# Designing a minibinder against a Bacteroidota lysozyme

The target is a lysozyme from Bacteroidota.

Target sequence: MNWKAFLNLLVTYEGLKTSAYKDSVGIYTIGIGTIKYPNGTPVKKGDKCTEAQAYEYAEHEAKIKLEAIKKMLKVEQTDNQLMALLSLAYNIGEGGLRTSTLLKSINEGKDIATIEENWLRWNKGTVNGKKVELKGLTVRRKSELKLYKTA

Starting binder sequence: EEFIVKAAKKIIKKFSKYKSEKELEKFVLQLFRSSKFGRIIDEIGKNPEKIKKELSKKERKLLKDFLKVIEETYDEYDFELELFDQ

Modelled complex:
């Protein structure tokens, strides 16, 4: 797994901050979206890190998430496919992936067109009681699918 | 107080401040646009029994309502919402 390539991809979605900041939920965040350090303690107001530490914290989390994703899979996936799934799981959660039609399609060996359809569905929000496309999510899903399809 | 419970309570505080379904939908939308949503819901899911034990009935209802908004957008989550009933 090329961890630096994956973490650089994650930076494009989350940014990288060397000082702790409050996210939209009010949870302190540092580095590449880190909310809990590798030792299990939460990020706190006033915390600082270097860029190298930001990557270290994110890699630790990403390795744990990847092992969880591997346990869900019943078919072999390439490193690029795993990277794409990991990027998706960062957005929708491991729980969302675990119970998804997408994961079921992958494990059943469905064709790439079916996998793409089930991947692209993760691009909605609810506005005035209706499901609408969020174009930013569609862009992210398409980027993940391009990676998934790259040998 | 364990991090899982702190995260849940912060969501509840944010959720309780929204006065309309429109504002709540916008809050959930903001979360889906960032990677932080996945981290947050996965932390809550790691120990739902501890969440149930340490949240009040009122807090559990608010968390359940928040998770229902997510399920209304995507029919593919299984948050085991019945664990938050009474």
């Amino acid at each position: 797994m090329n961890w630096k390539a994956f973490l650089n991809l994650l930076v494009t979605y989350e940014g990288l901050k060397t000082s702790a900041y409050k996210d939209s939920v009010g949870i302190y965040t540092i580095g590449i979206g880190t909310i809990k350090y590798p030792n299990g303690t939460p990020v706190k107001k006033g915390d600082k890190c270097t860029e190298a530490q930001a990557y270290e914290y994110a890699e630790h989390e990403a390795k744990i998430k990847l092992e969880a994703i591997k346990k869900m899979l019943k078919v072999e996936q390439t490193d690029n496919q795993l990277m794409a799934l990991l990027s998706l799981a960062y957005n929708i959660g491991e729980g969302g992936l675990r119970t998804s039609t997408l994961l079921k399609s992958i494990n059943e060996g469905k064709d790439i067109a079916t996998i793409e359809e089930n991947w692209l569905r993760w691009n909605k929000g609810t506005v005035n009681g209706k499901k609408v496309e969020l174009k930013g999510l569609t862009v992210r899903r398409k980027s993940e699918l391009k990676l998934y399809k790259t040998a | 107080e364990e991090f899982i419970v702190k995260a849940a309570k912060k969501i509840i505080k944010k959720f309780s401040k929204y006065k309309s379904e429109k504002e709540l939908e916008k809050f959930v939308l903001q979360l889906f646009r960032s990677s932080k949503f996945g981290r947050i819901i996965d932390e809550i899911g790691k120990n739902p029994e501890k969440i149930k034990k340490e949240l009040s009935k009122k807090e559990r209802k608010l968390l359940k309502d928040f998770l229902k908004v997510i399920e209304e957008t995507y029919d593919e989550y299984d948050f085991e919402l019945e664990l938050f009933d009474q």

All structures and binding changes here are computed, with outcomes judged by a model's score for the interface rather than by laboratory measurement.

## 1. Position 35

Problem: What happens when the starting binder, our first reference, mutates from S to P at position 35, between helices 2 and 3?

Solution: Predicted binding is essentially unchanged, so the reference stays. Proline still rests against target E14 but loses serine's hydrogen bonds to target E14 and R140. Those bonds appear dispensable, although a new salt bridge from binder K36 to target D23 may compensate.

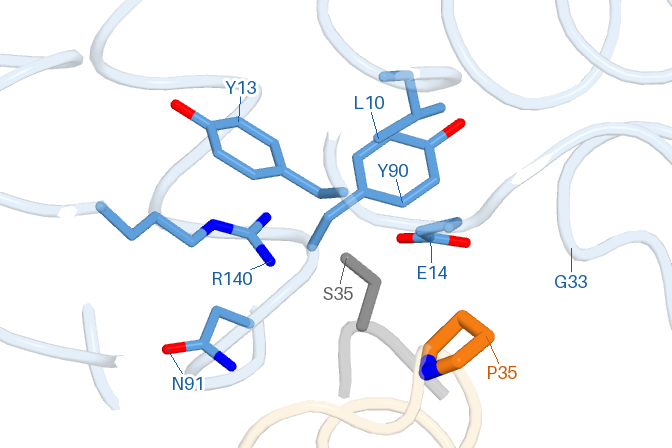
S to P at binder position 35 near target E14 and R140, with the old side chain gray, the new one orange and target residues blue. The close-ups each come from a single predicted structure, whose polar contacts are dashed; the text follows the consensus of the predictions, so the two can differ.

## 2. Positions 25, 75 and 76

Problem: How does the binder fare with E to Q at position 25 in helix 2, plus D to G at 75 and E to G at 76 in the loop after helix 5?

Solution: The variant is far inferior by the score and is dropped. The model cannot place it reliably. Binder D75 has no stable contact to lose, but E76 hydrogen-bonds to target T101 and pairs with R121. Removing that side chain is a plausible cause, though the mutations are not separated.

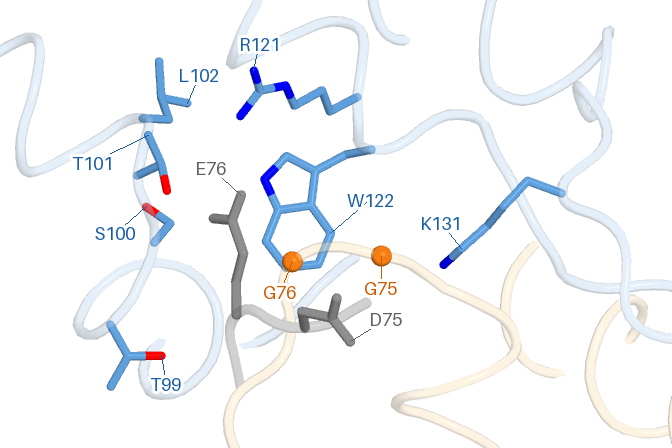
D to G at binder position 75 and E to G at 76, near target T101, R121 and W122.

## 3. Positions 37, 74 and 76

Problem: What follows from F to Y at position 37 in helix 3, with Y to E at 74 and E to G at 76?

Solution: These mutations are predicted to impair binding severely, and no dependable complex emerges. In the unchanged reference, binder F37 only grazes the target, while Y74 lies against target W122 and K124. Losing that ring along with the acid at 76 probably strips much of the loop's grip.

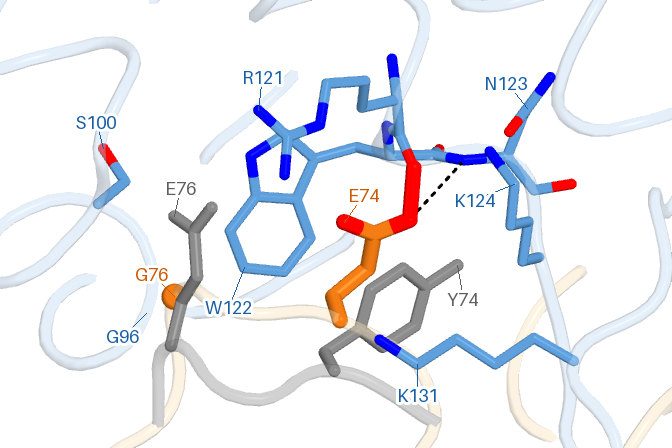
Y to E at binder position 74 and E to G at 76, near target R121, W122 and K124.

## 4. Position 72

Problem: Does E to G at position 72, in helix 5, matter?

Solution: It is predicted to impair binding and is discarded. The glutamate only brushes target T126 and K131, yet the binder shifts without it, and binder K14 and E25 lose hydrogen bonds to the backbone of target S24 and N128. Glycine may loosen the helix.

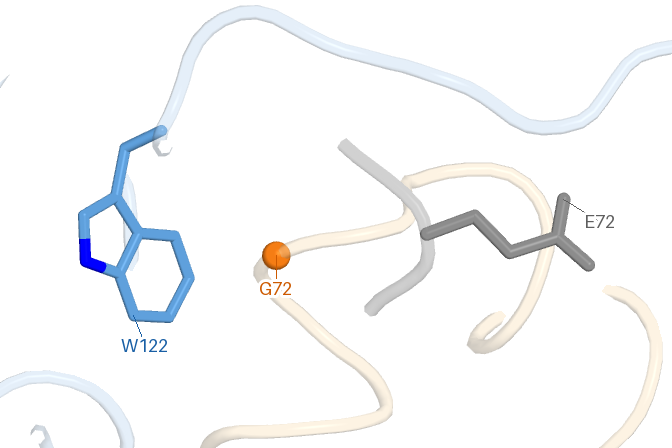
E to G at binder position 72 near target W122, with the old binder laid onto the new pose.

## 5. Position 77

Problem: What does Y to V at loop position 77 do?

Solution: The score rates this variant far inferior, so it is rejected. Tyrosine packs against target G96 and W122 and hydrogen-bonds to the backbone of I92. Valine is short and has no hydroxyl, which may explain why the model finds no convincing placement.

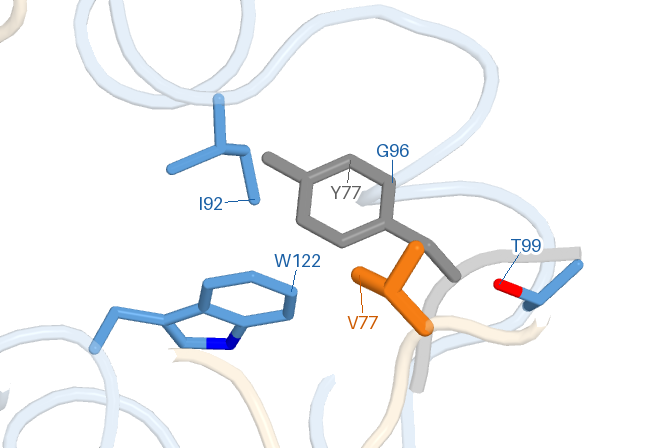
Y to V at binder position 77, near target I92, G96 and W122.

## 6. Position 31

Problem: What is the effect of L to K at position 31, in helix 2?

Solution: Lysine is predicted to impair binding greatly, leaving the pose uncertain, and leucine stays. Its only partner is target V25. A charge suits that nonpolar contact poorly and might also disturb the binder's own fold.

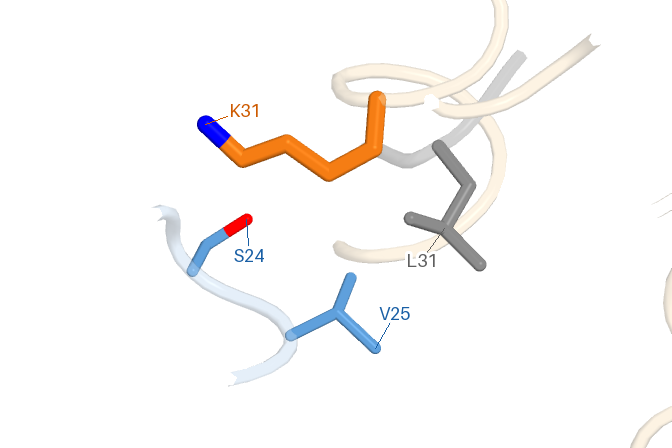
L to K at binder position 31, near target S24 and V25.

## 7. Positions 34, 36 and 42

Problem: How do S to L at loop position 34, K to S at 36 and D to Y at 42, both in helix 3, affect the design?

Solution: The result is far inferior by the score and is not kept. In the reference, binder S34 bonds through its backbone to target N91, and K36 hydrogen-bonds to target Y21. Binder D42 pairs with target K65 and bonds to the backbone of E94 and G95. The variant has no trustworthy pose, so blame cannot be apportioned.

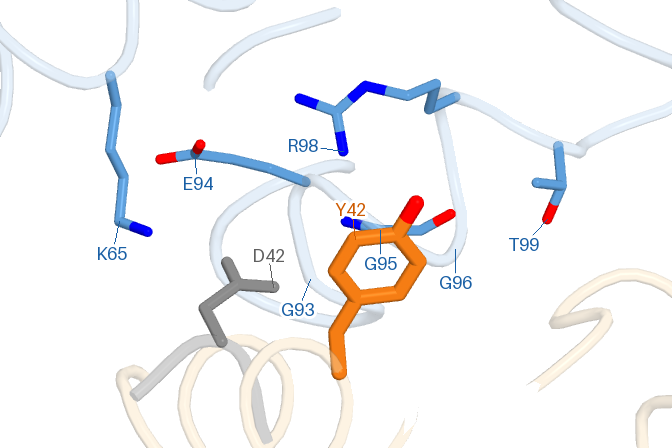
D to Y at binder position 42 near target K65, E94 and G95, with the variant laid onto the earlier pose.

## 8. Position 76

Problem: What comes of E to D at position 76?

Solution: This mutation is predicted to improve binding, and the variant becomes the reference. Aspartate keeps the hydrogen bonds to target T99 and T101 and the salt bridge with R121, while binder R33 gains contact with target L134. The shorter acid may hold the same partners with less flexibility to give up.

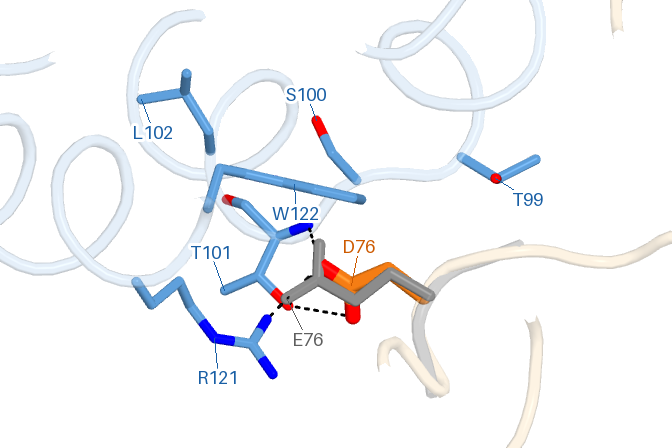
E to D at binder position 76, near target T99, T101 and R121.

## 9. Positions 10, 25 and 74

Problem: What happens with K to Y at position 10 in helix 1, E to K at 25 and Y to Q at 74?

Solution: A large impairment of binding is predicted, and the reference stands. There, binder K10 bonds to the backbone of target G26, E25 to that of N128 and G129, and Y74 covers target W122. The variant cannot be placed with confidence. Losing the ring or reversing the charge at 25 could be responsible.

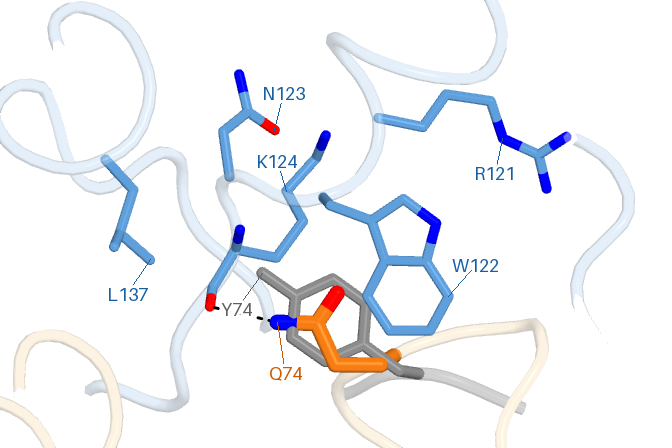
Y to Q at binder position 74, near target W122, N123 and K124.

## 10. Positions 39, 40 and 73

Problem: How does the design respond to R to M at position 39 and I to M at 40, in helix 3, with T to S at 73 in helix 5?

Solution: By the score it is far inferior, and it is set aside without a reliable pose. Binder I40 normally meets target V25 and I27, and T73 meets target K124 and G125. The likeliest loss is binder R39, whose salt bridges to target E14 and E61 methionine cannot make.

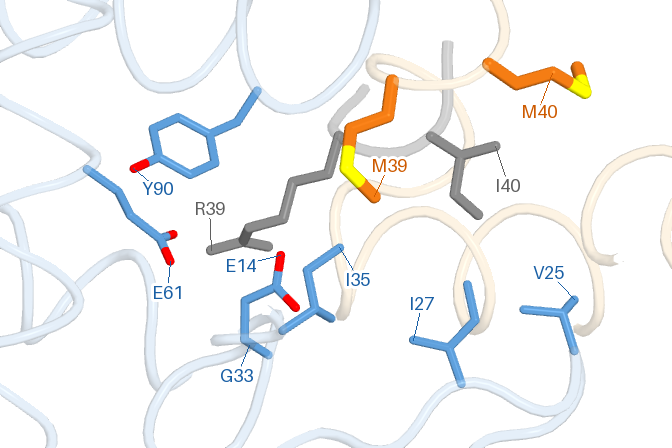
R to M at binder position 39 and I to M at 40, near target E14, I27 and E61.

## 11. Positions 25, 26 and 32

Problem: What results from three mutations in helix 2: E to Q at position 25, K to L at 26 and F to Y at 32?

Solution: The variant is superior by the score and replaces the reference. Where phenylalanine made only glancing contact, binder Y32 nestles among target N91, I92, W122, L134 and L137 and hydrogen-bonds to the backbone of W122. Binder Q25 and L26 both lie against target V127. Tyrosine's hydroxyl may anchor the ring, but the three mutations share the credit.

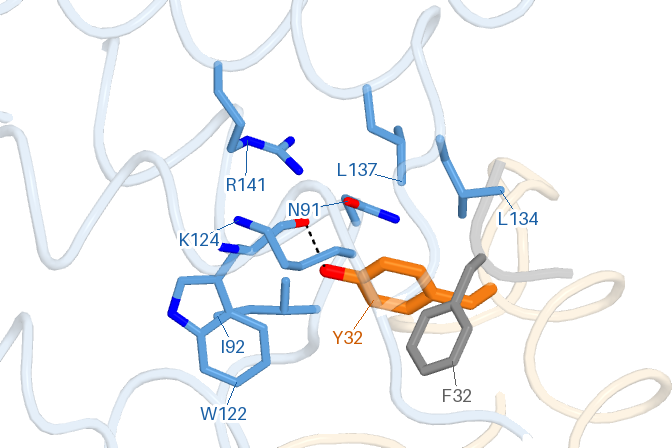
F to Y at binder position 32, near target N91, W122 and L137.

## 12. Positions 14, 29 and 75

Problem: Where do K to L at position 14 in helix 1, L to A at 29 in helix 2 and D to G at 75 lead?

Solution: Together they are predicted to impair binding, and none is retained. Binder position 14 loses its hydrogen bond to target S24, and A29 falls short of leucine's packing against target V132 and L134. G75 gives up the salt bridge that aspartate now makes with target K131. Each loss could contribute.

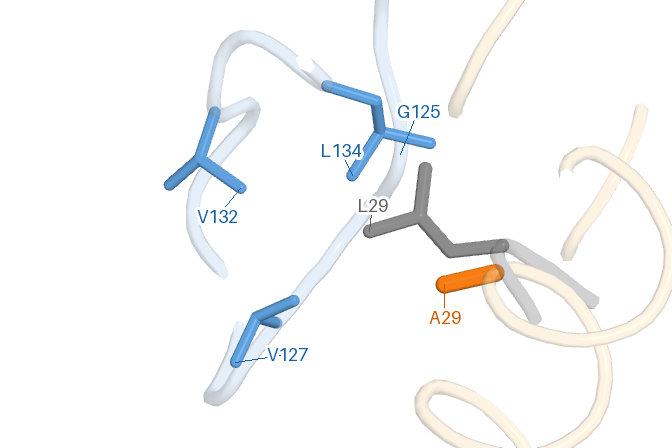
L to A at binder position 29, near target V132 and L134.

## 13. Positions 10, 73 and 74

Problem: What is the outcome of K to L at position 10, T to V at 73 and Y to F at 74?

Solution: The set is predicted to improve binding and is carried forward as the reference. Binder L10 still touches target G26, without lysine's hydrogen bond, and V73 keeps the backbone bond to target T126. The ring at 74 trades target K124 for W122, and binder Y32 adds a hydrogen bond to target N91. These sites may suit nonpolar side chains, though no mutation is isolated.

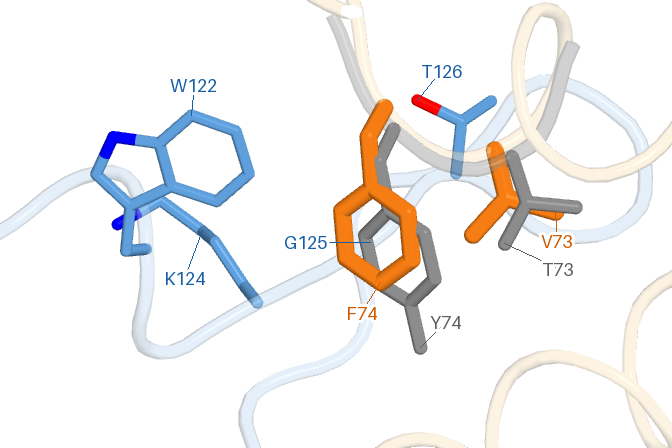
T to V at binder position 73 and Y to F at 74, near target W122, G125 and T126.

## 14. Positions 33, 35 and 78

Problem: What changes with R to Q at position 33 in helix 2, S to P at 35 and D to K at loop position 78?

Solution: The score is about level, so the reference remains. The three binder positions still touch target L134, E14 and T99, respectively. Neither lost charge was in a salt bridge with the target, which may explain the tolerance.

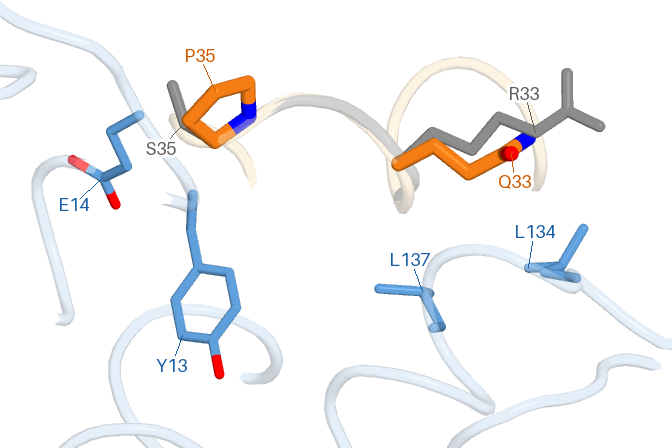
R to Q at binder position 33 and S to P at 35, near target L134 and E14.

## 15. Positions 33, 45 and 71

Problem: How does R to Q at position 33 fare alongside G to R at 45 in helix 3 and E to M at 71 in helix 5?

Solution: No clear change in binding is predicted, and the variant is not adopted. Binder Q33 keeps its contact with target L134, R45 reaches target G95, and position 71 still has no consistent partner. The added contact apparently counts for little.

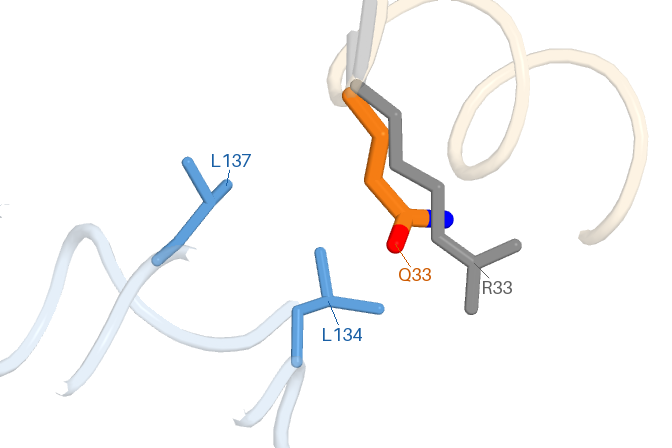
R to Q at binder position 33, near target L134 and L137.

## 16. Positions 10, 36 and 76

Problem: What do L to F at position 10, K to N at 36 and D to M at 76 bring?

Solution: They are predicted to impair binding sharply and are dropped. Binder F10 adds contact with target V25, and N36 swaps lysine's packing for hydrogen bonds to target D23 and T29. Binder M76 rests on target R121 and W122 but loses every hydrogen bond to T99 and T101, probably the costliest change.

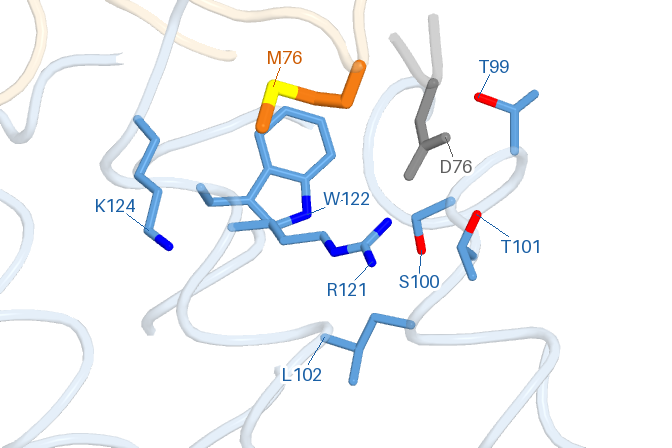
D to M at binder position 76, near target T99, T101 and W122.

## 17. Positions 39, 42 and 77

Problem: What follows from R to V at position 39, D to I at 42 and Y to F at 77?

Solution: This variant scores as far inferior, and the reference holds. Binder V39 loses the salt bridges to target E14 and E61, and I42 the one to target K65. Binder F77 keeps its packing but cannot hydrogen-bond to target I92. Nonpolar contact seems a poor substitute for this set of polar bonds.

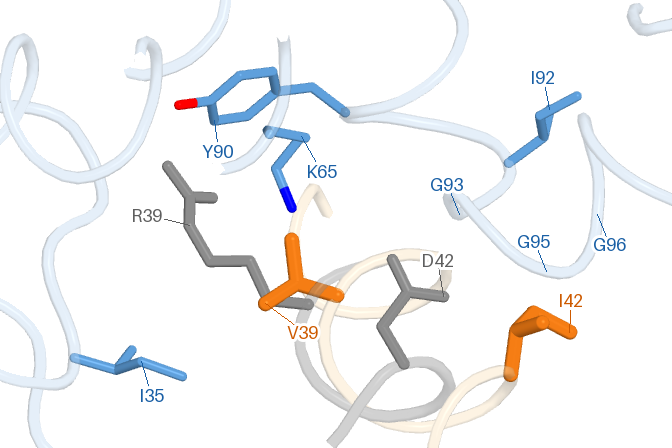
R to V at binder position 39 and D to I at 42, near target K65, Y90 and G95.

## 18. Positions 14, 25 and 40

Problem: How do K to Q at position 14, Q to R at 25 and I to W at 40 compare with the reference?

Solution: The combination is inferior by the score and is not kept. Binder Q14 preserves lysine's contacts, R25 bonds to target T126 instead of N128, and W40 adds contacts with target D23 and V25. Elsewhere, binder L29 leaves target L134 and Y32 loses a hydrogen bond to N91, but the contacts give no clear explanation.

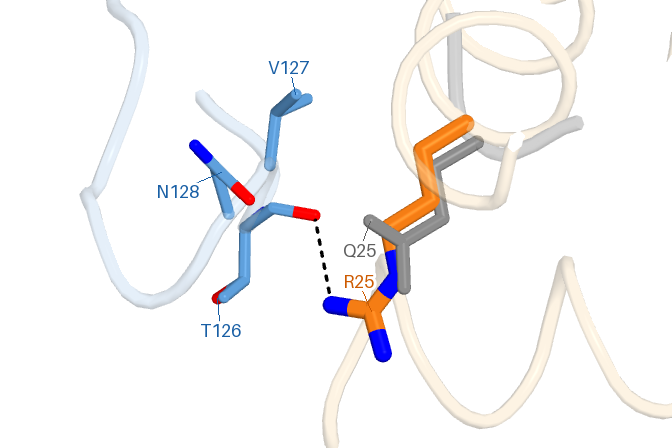
Q to R at binder position 25, near target T126, V127 and N128.

## 19. Positions 3, 75 and 76

Problem: What happens with F to Y at position 3 in helix 1, D to V at 75 and D to H at 76?

Solution: The prediction is that they impair binding heavily, so the reference stays. Binder Y3 exchanges target I27 for K36, and V75 loses the salt bridge to target K131. Binder H76 keeps its bonds to the target backbone but not to the T101 side chain. Removing both acids may be the main cost.

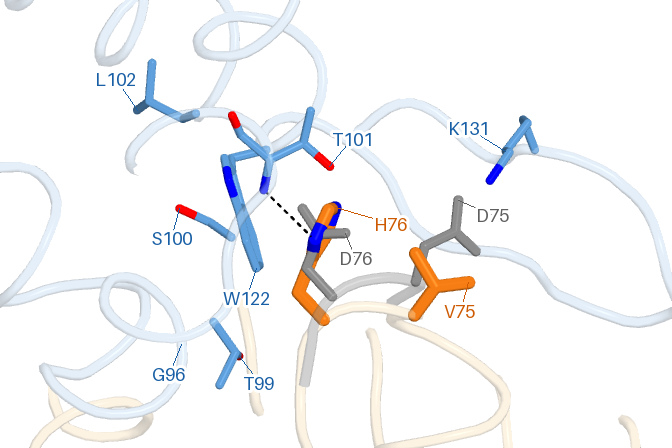
D to V at binder position 75 and D to H at 76, near target T101, W122 and K131.

## What this target wants from a binder

The best design is variant 13, which also carries the mutations of variants 8 and 11. It is far superior to the start by the score, with a confidently predicted interface.

Final binder sequence: EEFIVKAAKLIIKKFSKYKSEKELQLFVLQLYRSSKFGRIIDEIGKNPEKIKKELSKKERKLLKDFLKVIEEVFDDYDFELELFDQ

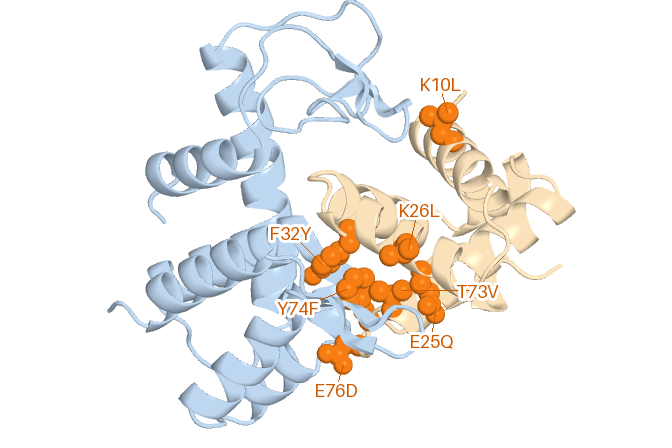
The final complex, with the target pale blue, the binder pale orange and side chains that differ from the start as orange spheres.

Single mutations give the firmest lessons. The predictions favor a short acid at binder position 76, hydrogen-bonded to target T101, tyrosine at 77 against target G96 and W122, and leucine at 31 against target V25.

Grouped mutations suggest the rest. The predictions favor binder Y32 and F74 around target W122, with nonpolar side chains at 10, 26, 29 and 73. They also favor matched charges: binder R39 with target E14 and E61, binder D42 with target K65, and binder D75 with target K131. Binder positions 33 and 35 appear tolerant.

The predictions argue against glycine at 72, lysine at 31 and valine at 77. Less certainly, they discourage removing the ring at 74, placing a positive charge at 25, or giving up the charges at 39, 42, 75 and 76.